The target was a 23S rRNA (pseudouridine1915-N3)-methyltransferase from the DPANN group of archaea, or possibly one domain of it. Its binding site was a largely helical surface with adjoining loops.

Target sequence: MKVRVFCVGRLKEEFYREACAEYVKRLNRVEVIELRDSTPEGEAEEILKRLKDDFLVVLDETGEEKTSEGFAQFIGGRSGGITFVIGGPDGTSDKLKKRANLMMSMSKMTFPHELARLVLLEQVYRAQMINQNRKYHR

Starting minibinder, 86 residues: DEEIEELEEEKDEFLAVFVEFLEDAGIDADELAEALQDGDASEAEIIELVEELAPDLDEDQRDLIRMYIKVYRMFQEKLERLREAA

Predicted structure:
Amino acid sequence: MKVRVFCVGRLKEEFYREACAEYVKRLNRVEVIELRDSTPEGEAEEILKRLKDDFLVVLDETGEEKTSEGFAQFIGGRSGGITFVIGGPDGTSDKLKKRANLMMSMSKMTFPHELARLVLLEQVYRAQMINQNRKYHR
Amino acid sequence: DEEIEELEEEKDEFLAVFVEFLEDAGIDADELAEALQDGDASEAEIIELVEELAPDLDEDQRDLIRMYIKVYRMFQEKLERLREAA
Repeated sequence: MKVRVFCVGRLKEEFYREACAEYVKRLNRVEVIELRDSTPEGEAEEILKRLKDDFLVVLDETGEEKTSEGFAQFIGGRSGGITFVIGGPDGTSDKLKKRANLMMSMSKMTFPHELARLVLLEQVYRAQMINQNRKYHR
Repeated sequence: DEEIEELEEEKDEFLAVFVEFLEDAGIDADELAEALQDGDASEAEIIELVEELAPDLDEDQRDLIRMYIKVYRMFQEKLERLREAA
């Protein structure tokens, strides 16, 4: 099963780039795609052009929170691809949110977008470990 | 300075993420977090503490913990440089 992560903006800090790279090399069939900052509407157009048939998850503070087990079941239970979106400083457009199959929250707190990327990658990693070998997850 | 304050806040948010990672891995995070925030302990000393607290960690968990420690240290280094320039 393939996972894509669309991220608006580049990682400015080298330590975030290194941390995210550590997770990416441990992940199976995960692609991280950086989009240039533009308007939320322009970003949505670019994402939707590339979405294909993927299940669209938009990360948003108002979205559904999942436990590690619930997230692992979500990832492992899908036969098609999943696309996650981390919006830029101006958030995601209403058009993208309305198209989303799921609005998801990683925390009640709003993270800076670089930290949000790291957290999402960690959550995907944990889900893959749960699905491969439940002994890695307590 | 706003830049320093923002970076300090982000460092604290990152530490909270690391603490959650440690607790999910079954590691008591309080002693590690205190040692990291103190700033006097070397990276090697922090890693030794991890080995004492969780001798049964697998290699991937150990590598990820080393990454988190390194990132926290780089926050501290960046803050030190900003304070010296201010």

The binder met this site through helices 1 and 4. Each variant was compared with its parent, the best design up to that point. All structures and binding effects were predicted from computer models rather than measured.

With Glu13Leu, Asp58Glu, Asp60Asn and Phe75Tyr together, binding was expected to fall sharply. In helix 1, Leu13 turned a glancing contact into packing against the target's Met109 and Phe111, and in helix 4, Tyr75 added a hydrogen bond to its Tyr16. Glu58, in a loop, and Asn60 only grazed the target. These contacts did not explain the loss.

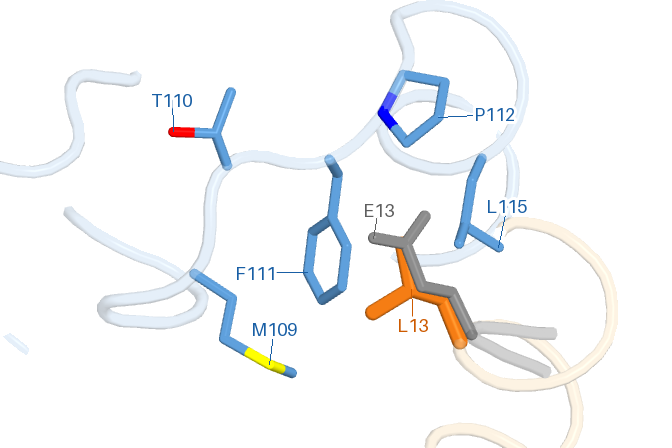
Glu13Leu beside target Met109, Phe111 and Leu115, with the old side chain gray, the new one orange and target residues blue. Dashes in these pictures mark polar contacts in a single prediction; some don't hold up in repeat predictions, and the text doesn't count them.

When Asp63His was introduced, the prediction was no change. This helix 4 position exchanged a salt bridge with the target's Arg26 for a hydrogen bond and packing with its Glu22. The new contacts may have offset the lost one, and the parent was retained.

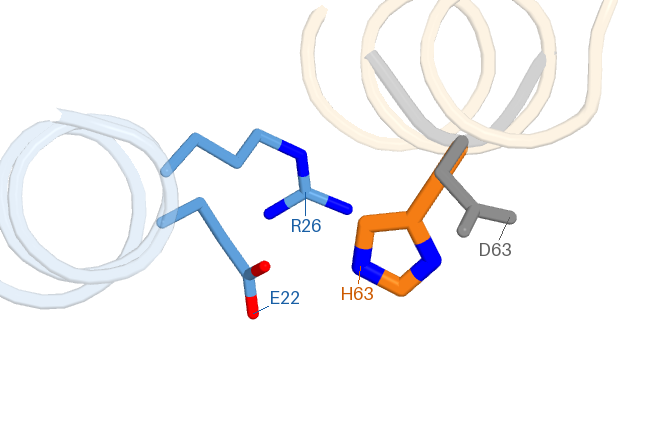
Asp63His with target Glu22 and Arg26.

Gly26Asp was likewise predicted to be inconsequential and was not kept. Neither residue at this binder loop position made a lasting contact with the target.

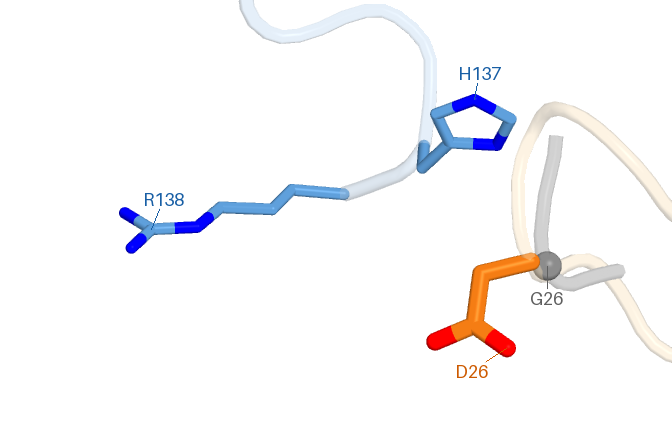
Gly26Asp with target His137 and Arg138.

The Met67Leu variant was expected to bind less well than the parent. In helix 4, methionine had packed against the target's Ala19 and Tyr23, whereas leucine met Ala19 and Glu22. Trading an aromatic neighbor for an acidic one plausibly left this nonpolar side chain less well placed.

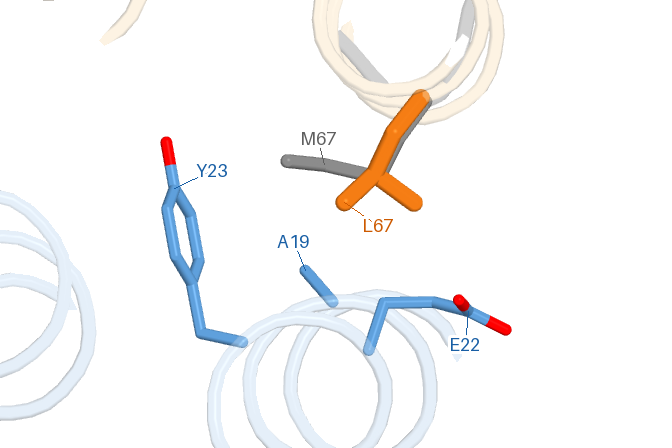
Met67Leu with target Ala19, Glu22 and Tyr23.

For Tyr68Phe, the computed verdict was severe impairment. The helix 4 tyrosine had packed against the target's Tyr23 and formed a hydrogen bond to it, and the variant could not be placed reliably on the target. Since only a hydroxyl group was removed, that bond probably helped to anchor the parent.

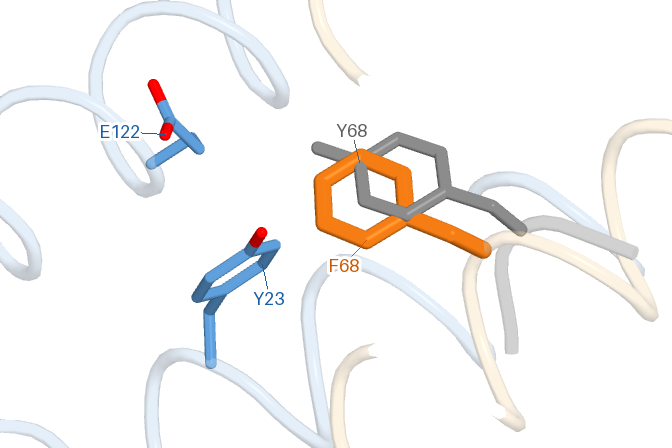
Tyr68Phe with target Tyr23 and Glu122.

The combination of Phe21Gln, Lys70Leu and Phe75Arg was predicted to be highly detrimental. It replaced the rings that lay against the target's Glu122 and Phe15 with polar groups, while the binder's Lys70 had been only a marginal contact. No dependable binding arrangement emerged. Lost aromatic packing was a likely cause, though no single substitution could be blamed.

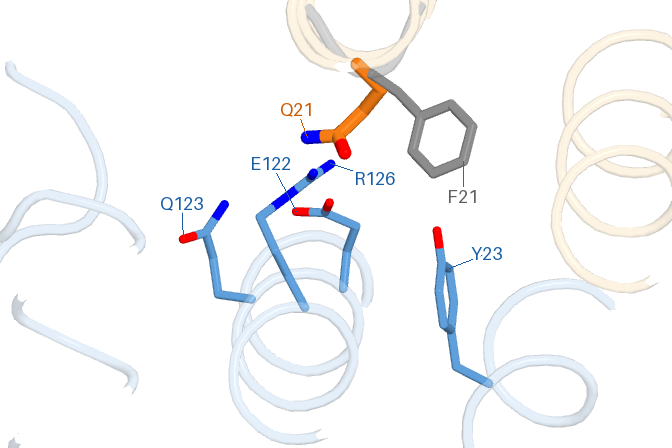
Phe21Gln, laid onto the parent's pose, with target Tyr23, Glu122 and Arg126.

With Val17Trp, Gly26Glu and Leu64Val, binding was expected to decrease greatly. Trp17 in helix 1 kept valine's partners, the target's Phe111 and Val119, and Glu26 stayed clear of the interface. The shorter Val64 in helix 4 still reached the target's Tyr125 but lost Tyr23 and Arg26, and the binder's Asp24 stopped packing on target Arg126. Either added bulk at 17 or reduced reach at 64 could have contributed.

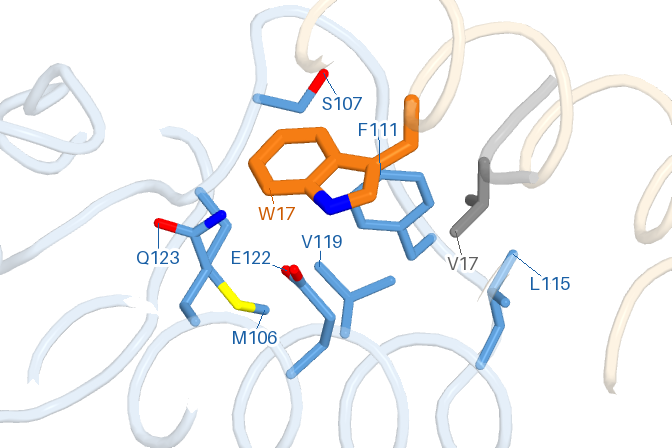
Val17Trp with target Phe111, Leu115 and Val119.

When Glu13Leu, Phe14Arg, Phe21Trp and Ala25Leu were introduced into helix 1, the prediction was a major impairment. Arg14 gave up packing on the target's Leu118 for a salt bridge with its Glu122. The binder shifted, and Leu13, Trp21 and Leu25 made no steady contacts, while its Leu64 left target Tyr23 and Arg26. The new charge pair apparently could not repay so much lost packing.

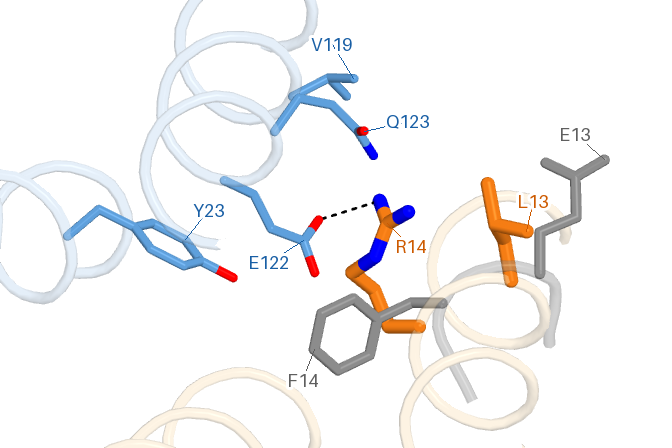
Phe14Arg and Glu13Leu, with the old binder laid onto the new pose, near target Tyr23, Val119 and Glu122.

Glu10Leu, Phe21Met and Phe75Met together were modelled as strongly detrimental. In helix 1, Glu10 had hydrogen-bonded to the target's Tyr16 and packed on Tyr16 and Pro112; leucine, unable to form that bond, lay against Leu115 instead. Met21 merely brushed the target's Glu122, although Met75 stayed on its Phe15. The weakened helix 1 contacts offered a possible explanation.

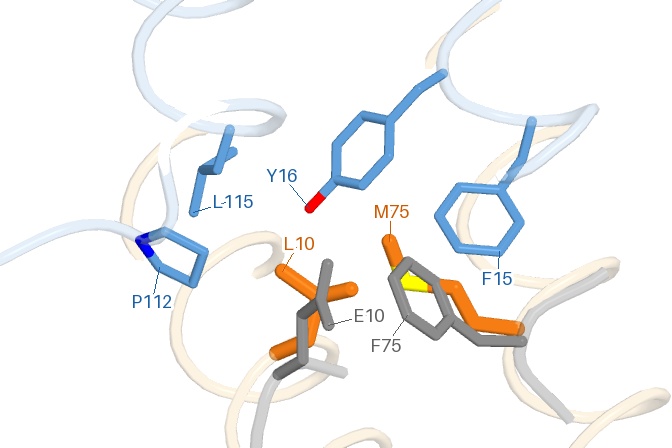
Glu10Leu and Phe75Met with target Phe15, Tyr16, Pro112 and Leu115.

With Glu23His, binding was expected to stay level with the parent. This helix 1 position had no consistent target partner before or after, and the substitution was set aside.

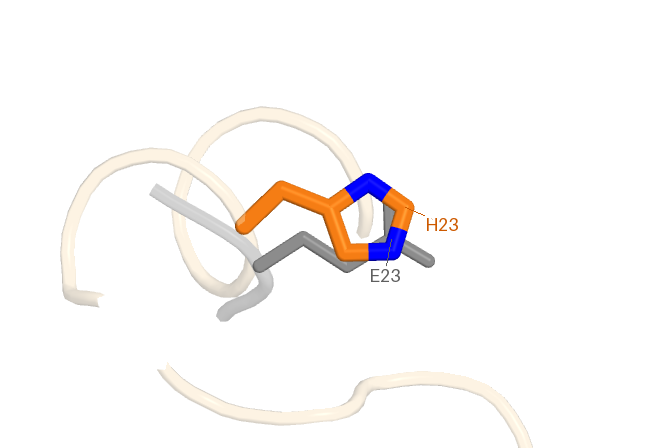
Glu23His, with no target residue close enough to be drawn.

For Glu13Met, the predicted verdict was improvement. The glutamate in helix 1 had only skirted a largely nonpolar patch, whereas methionine packed against the target's Met109, Phe111 and Leu115. A flexible, uncharged side chain probably suited that patch better. Leucine had been tried here only alongside other substitutions, so its own effect remained unknown. The Met13 variant became the parent.

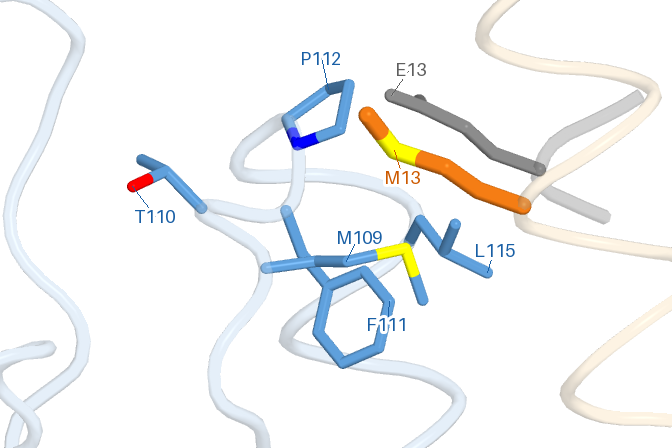
Glu13Met with target Met109, Phe111, Pro112 and Leu115.

Val17Leu was predicted to make little difference and was not adopted. Leucine kept the target's Val119 but lost its Phe111. Elsewhere the binder's Met74 and Lys78 gained packing while its Glu10 lost some, so the changes may have balanced.

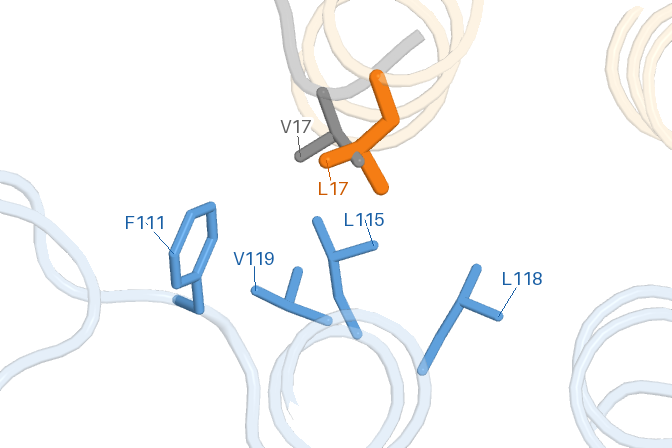
Val17Leu with target Phe111 and Val119.

With Glu10Gln, Asp63Glu, Met67Leu and Phe75Leu, binding was expected to decrease. Gln10 preserved the hydrogen bond to the target's Tyr16, and Glu63 the salt bridge to its Arg26. Leu67 again exchanged target Tyr23 for Glu22, and Leu75 kept target Phe15 but lost Tyr16. Met67Leu had been unfavorable alone and might have accounted for some of the decline.

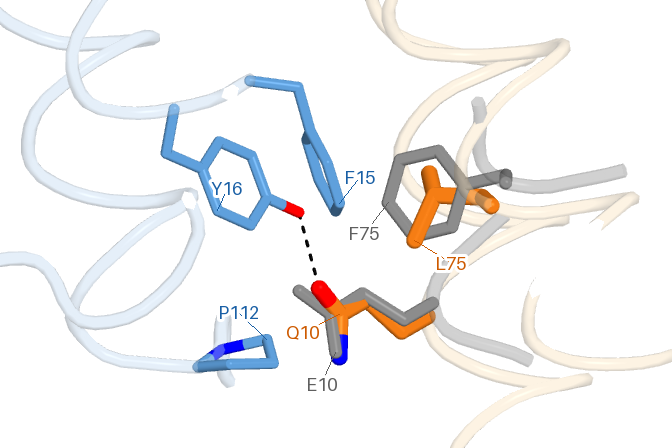
Glu10Gln and Phe75Leu with target Phe15, Tyr16 and Pro112.

When Phe14Tyr was introduced into helix 1, the prediction was impairment. Tyrosine kept the packing on the target's Leu118, added Leu115 and hydrogen-bonded to its Tyr23. However, the binder shifted, separating its Leu64 from target Tyr23 and its Asp60 from target Arg26. Accommodating the hydroxyl seemed to cost more than the new bond returned.

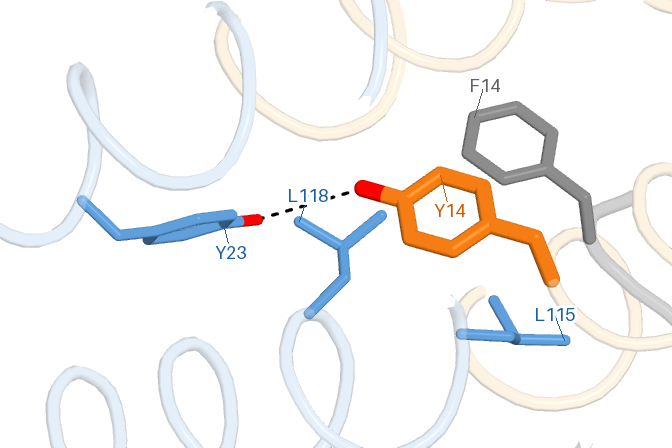
Phe14Tyr with target Tyr23, Leu115 and Leu118.

Gln61Asp, Asp63Phe, Leu64Thr and Met74Gln, all in helix 4, were together predicted to be beneficial. Position 61, previously without a partner, gained a salt bridge to the target's Arg126. Phe63 gave up a salt bridge but spread across the target's Glu22, Tyr23, Arg26 and Tyr125, covering the surface that Leu64 had occupied. Thr64 now hydrogen-bonded to target Tyr23 and packed on Glu122, while Gln74 stayed against target Phe15. The ring may thus have freed position 64 for a polar role, although no substitution was tested alone. All four were carried forward.

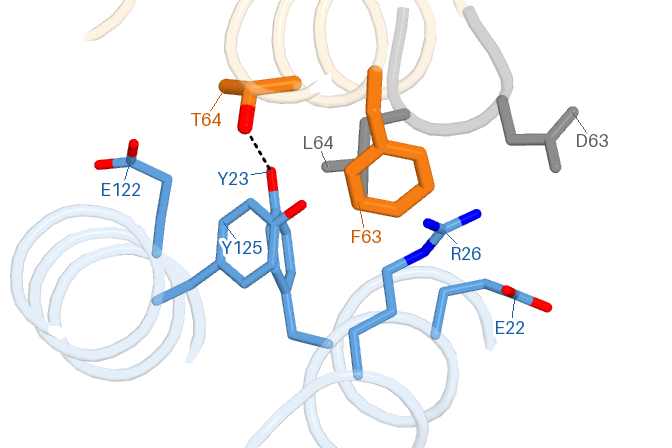
Leu64Thr and Asp63Phe with target Glu22, Tyr23, Arg26, Glu122 and Tyr125.

With Asp24Lys, Ala25Val and Met67Val, binding was expected to increase over the new parent. In helix 1, Lys24 lost a hydrogen bond to the target's Ser68 and packed against its Arg126 despite their like charges, while Val25 remained peripheral. Val67 kept the target's Ala19 and withdrew from its Glu22. A compact side chain may have fitted well now that the binder's Phe63 covered target Tyr23, but the contacts did not clearly explain the gain. These substitutions were retained.

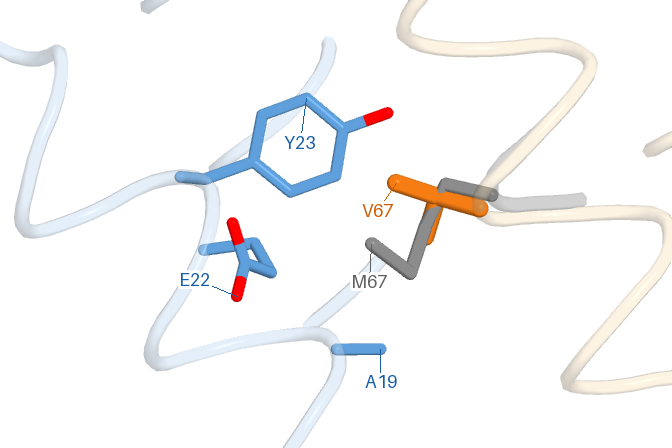
Met67Val with target Ala19, Glu22 and Tyr23.

This last variant was the best overall. It had a confidently modelled interface and was predicted to bind far better than the starting design.

Final sequence: DEEIEELEEEKDMFLAVFVEFLEKVGIDADELAEALQDGDASEAEIIELVEELAPDLDEDDRFTIRVYIKVYRQFQEKLERLREAA

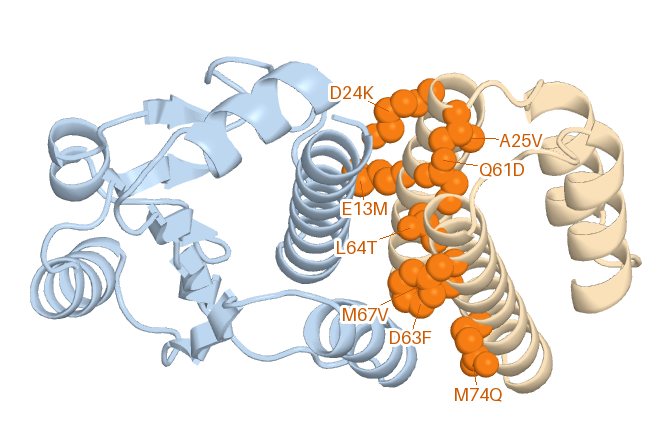
The final complex, with the target pale blue, the binder pale orange and side chains that differ from the start as orange spheres.

Taken together, the predictions favored broad nonpolar packing with a few well-placed polar groups. On binder helix 1, they favored methionine at 13 and valine or leucine at 17 for the target's patch around Phe111, Pro112 and Val119. Phenylalanine was retained at 14 and 21, and Glu10 supplied a hydrogen bond to target Tyr16.

On binder helix 4, the favored combination placed an aromatic ring at 63 against target Tyr23 and Tyr125, a small hydrogen-bonding residue at 64, and compact Val67 against target Ala19. Tyr68 was retained, though it finally packed on target Leu118 while Thr64 bonded to Tyr23. The binder's Val71, Gln74 and Phe75 covered target Phe15, and its Asp61 and Lys78 paired with target Arg126 and Glu13, respectively.

The predictions argued against removing the hydroxyl at binder position 68, adding one at 14, or placing leucine at 67. Replacing Phe21 or Phe75 was also disfavored, though only in combined variants. Single changes at the noncontacting positions 23 and 26 offered nothing, and new polar bonds did not pay when they came with a shifted binder and lost packing.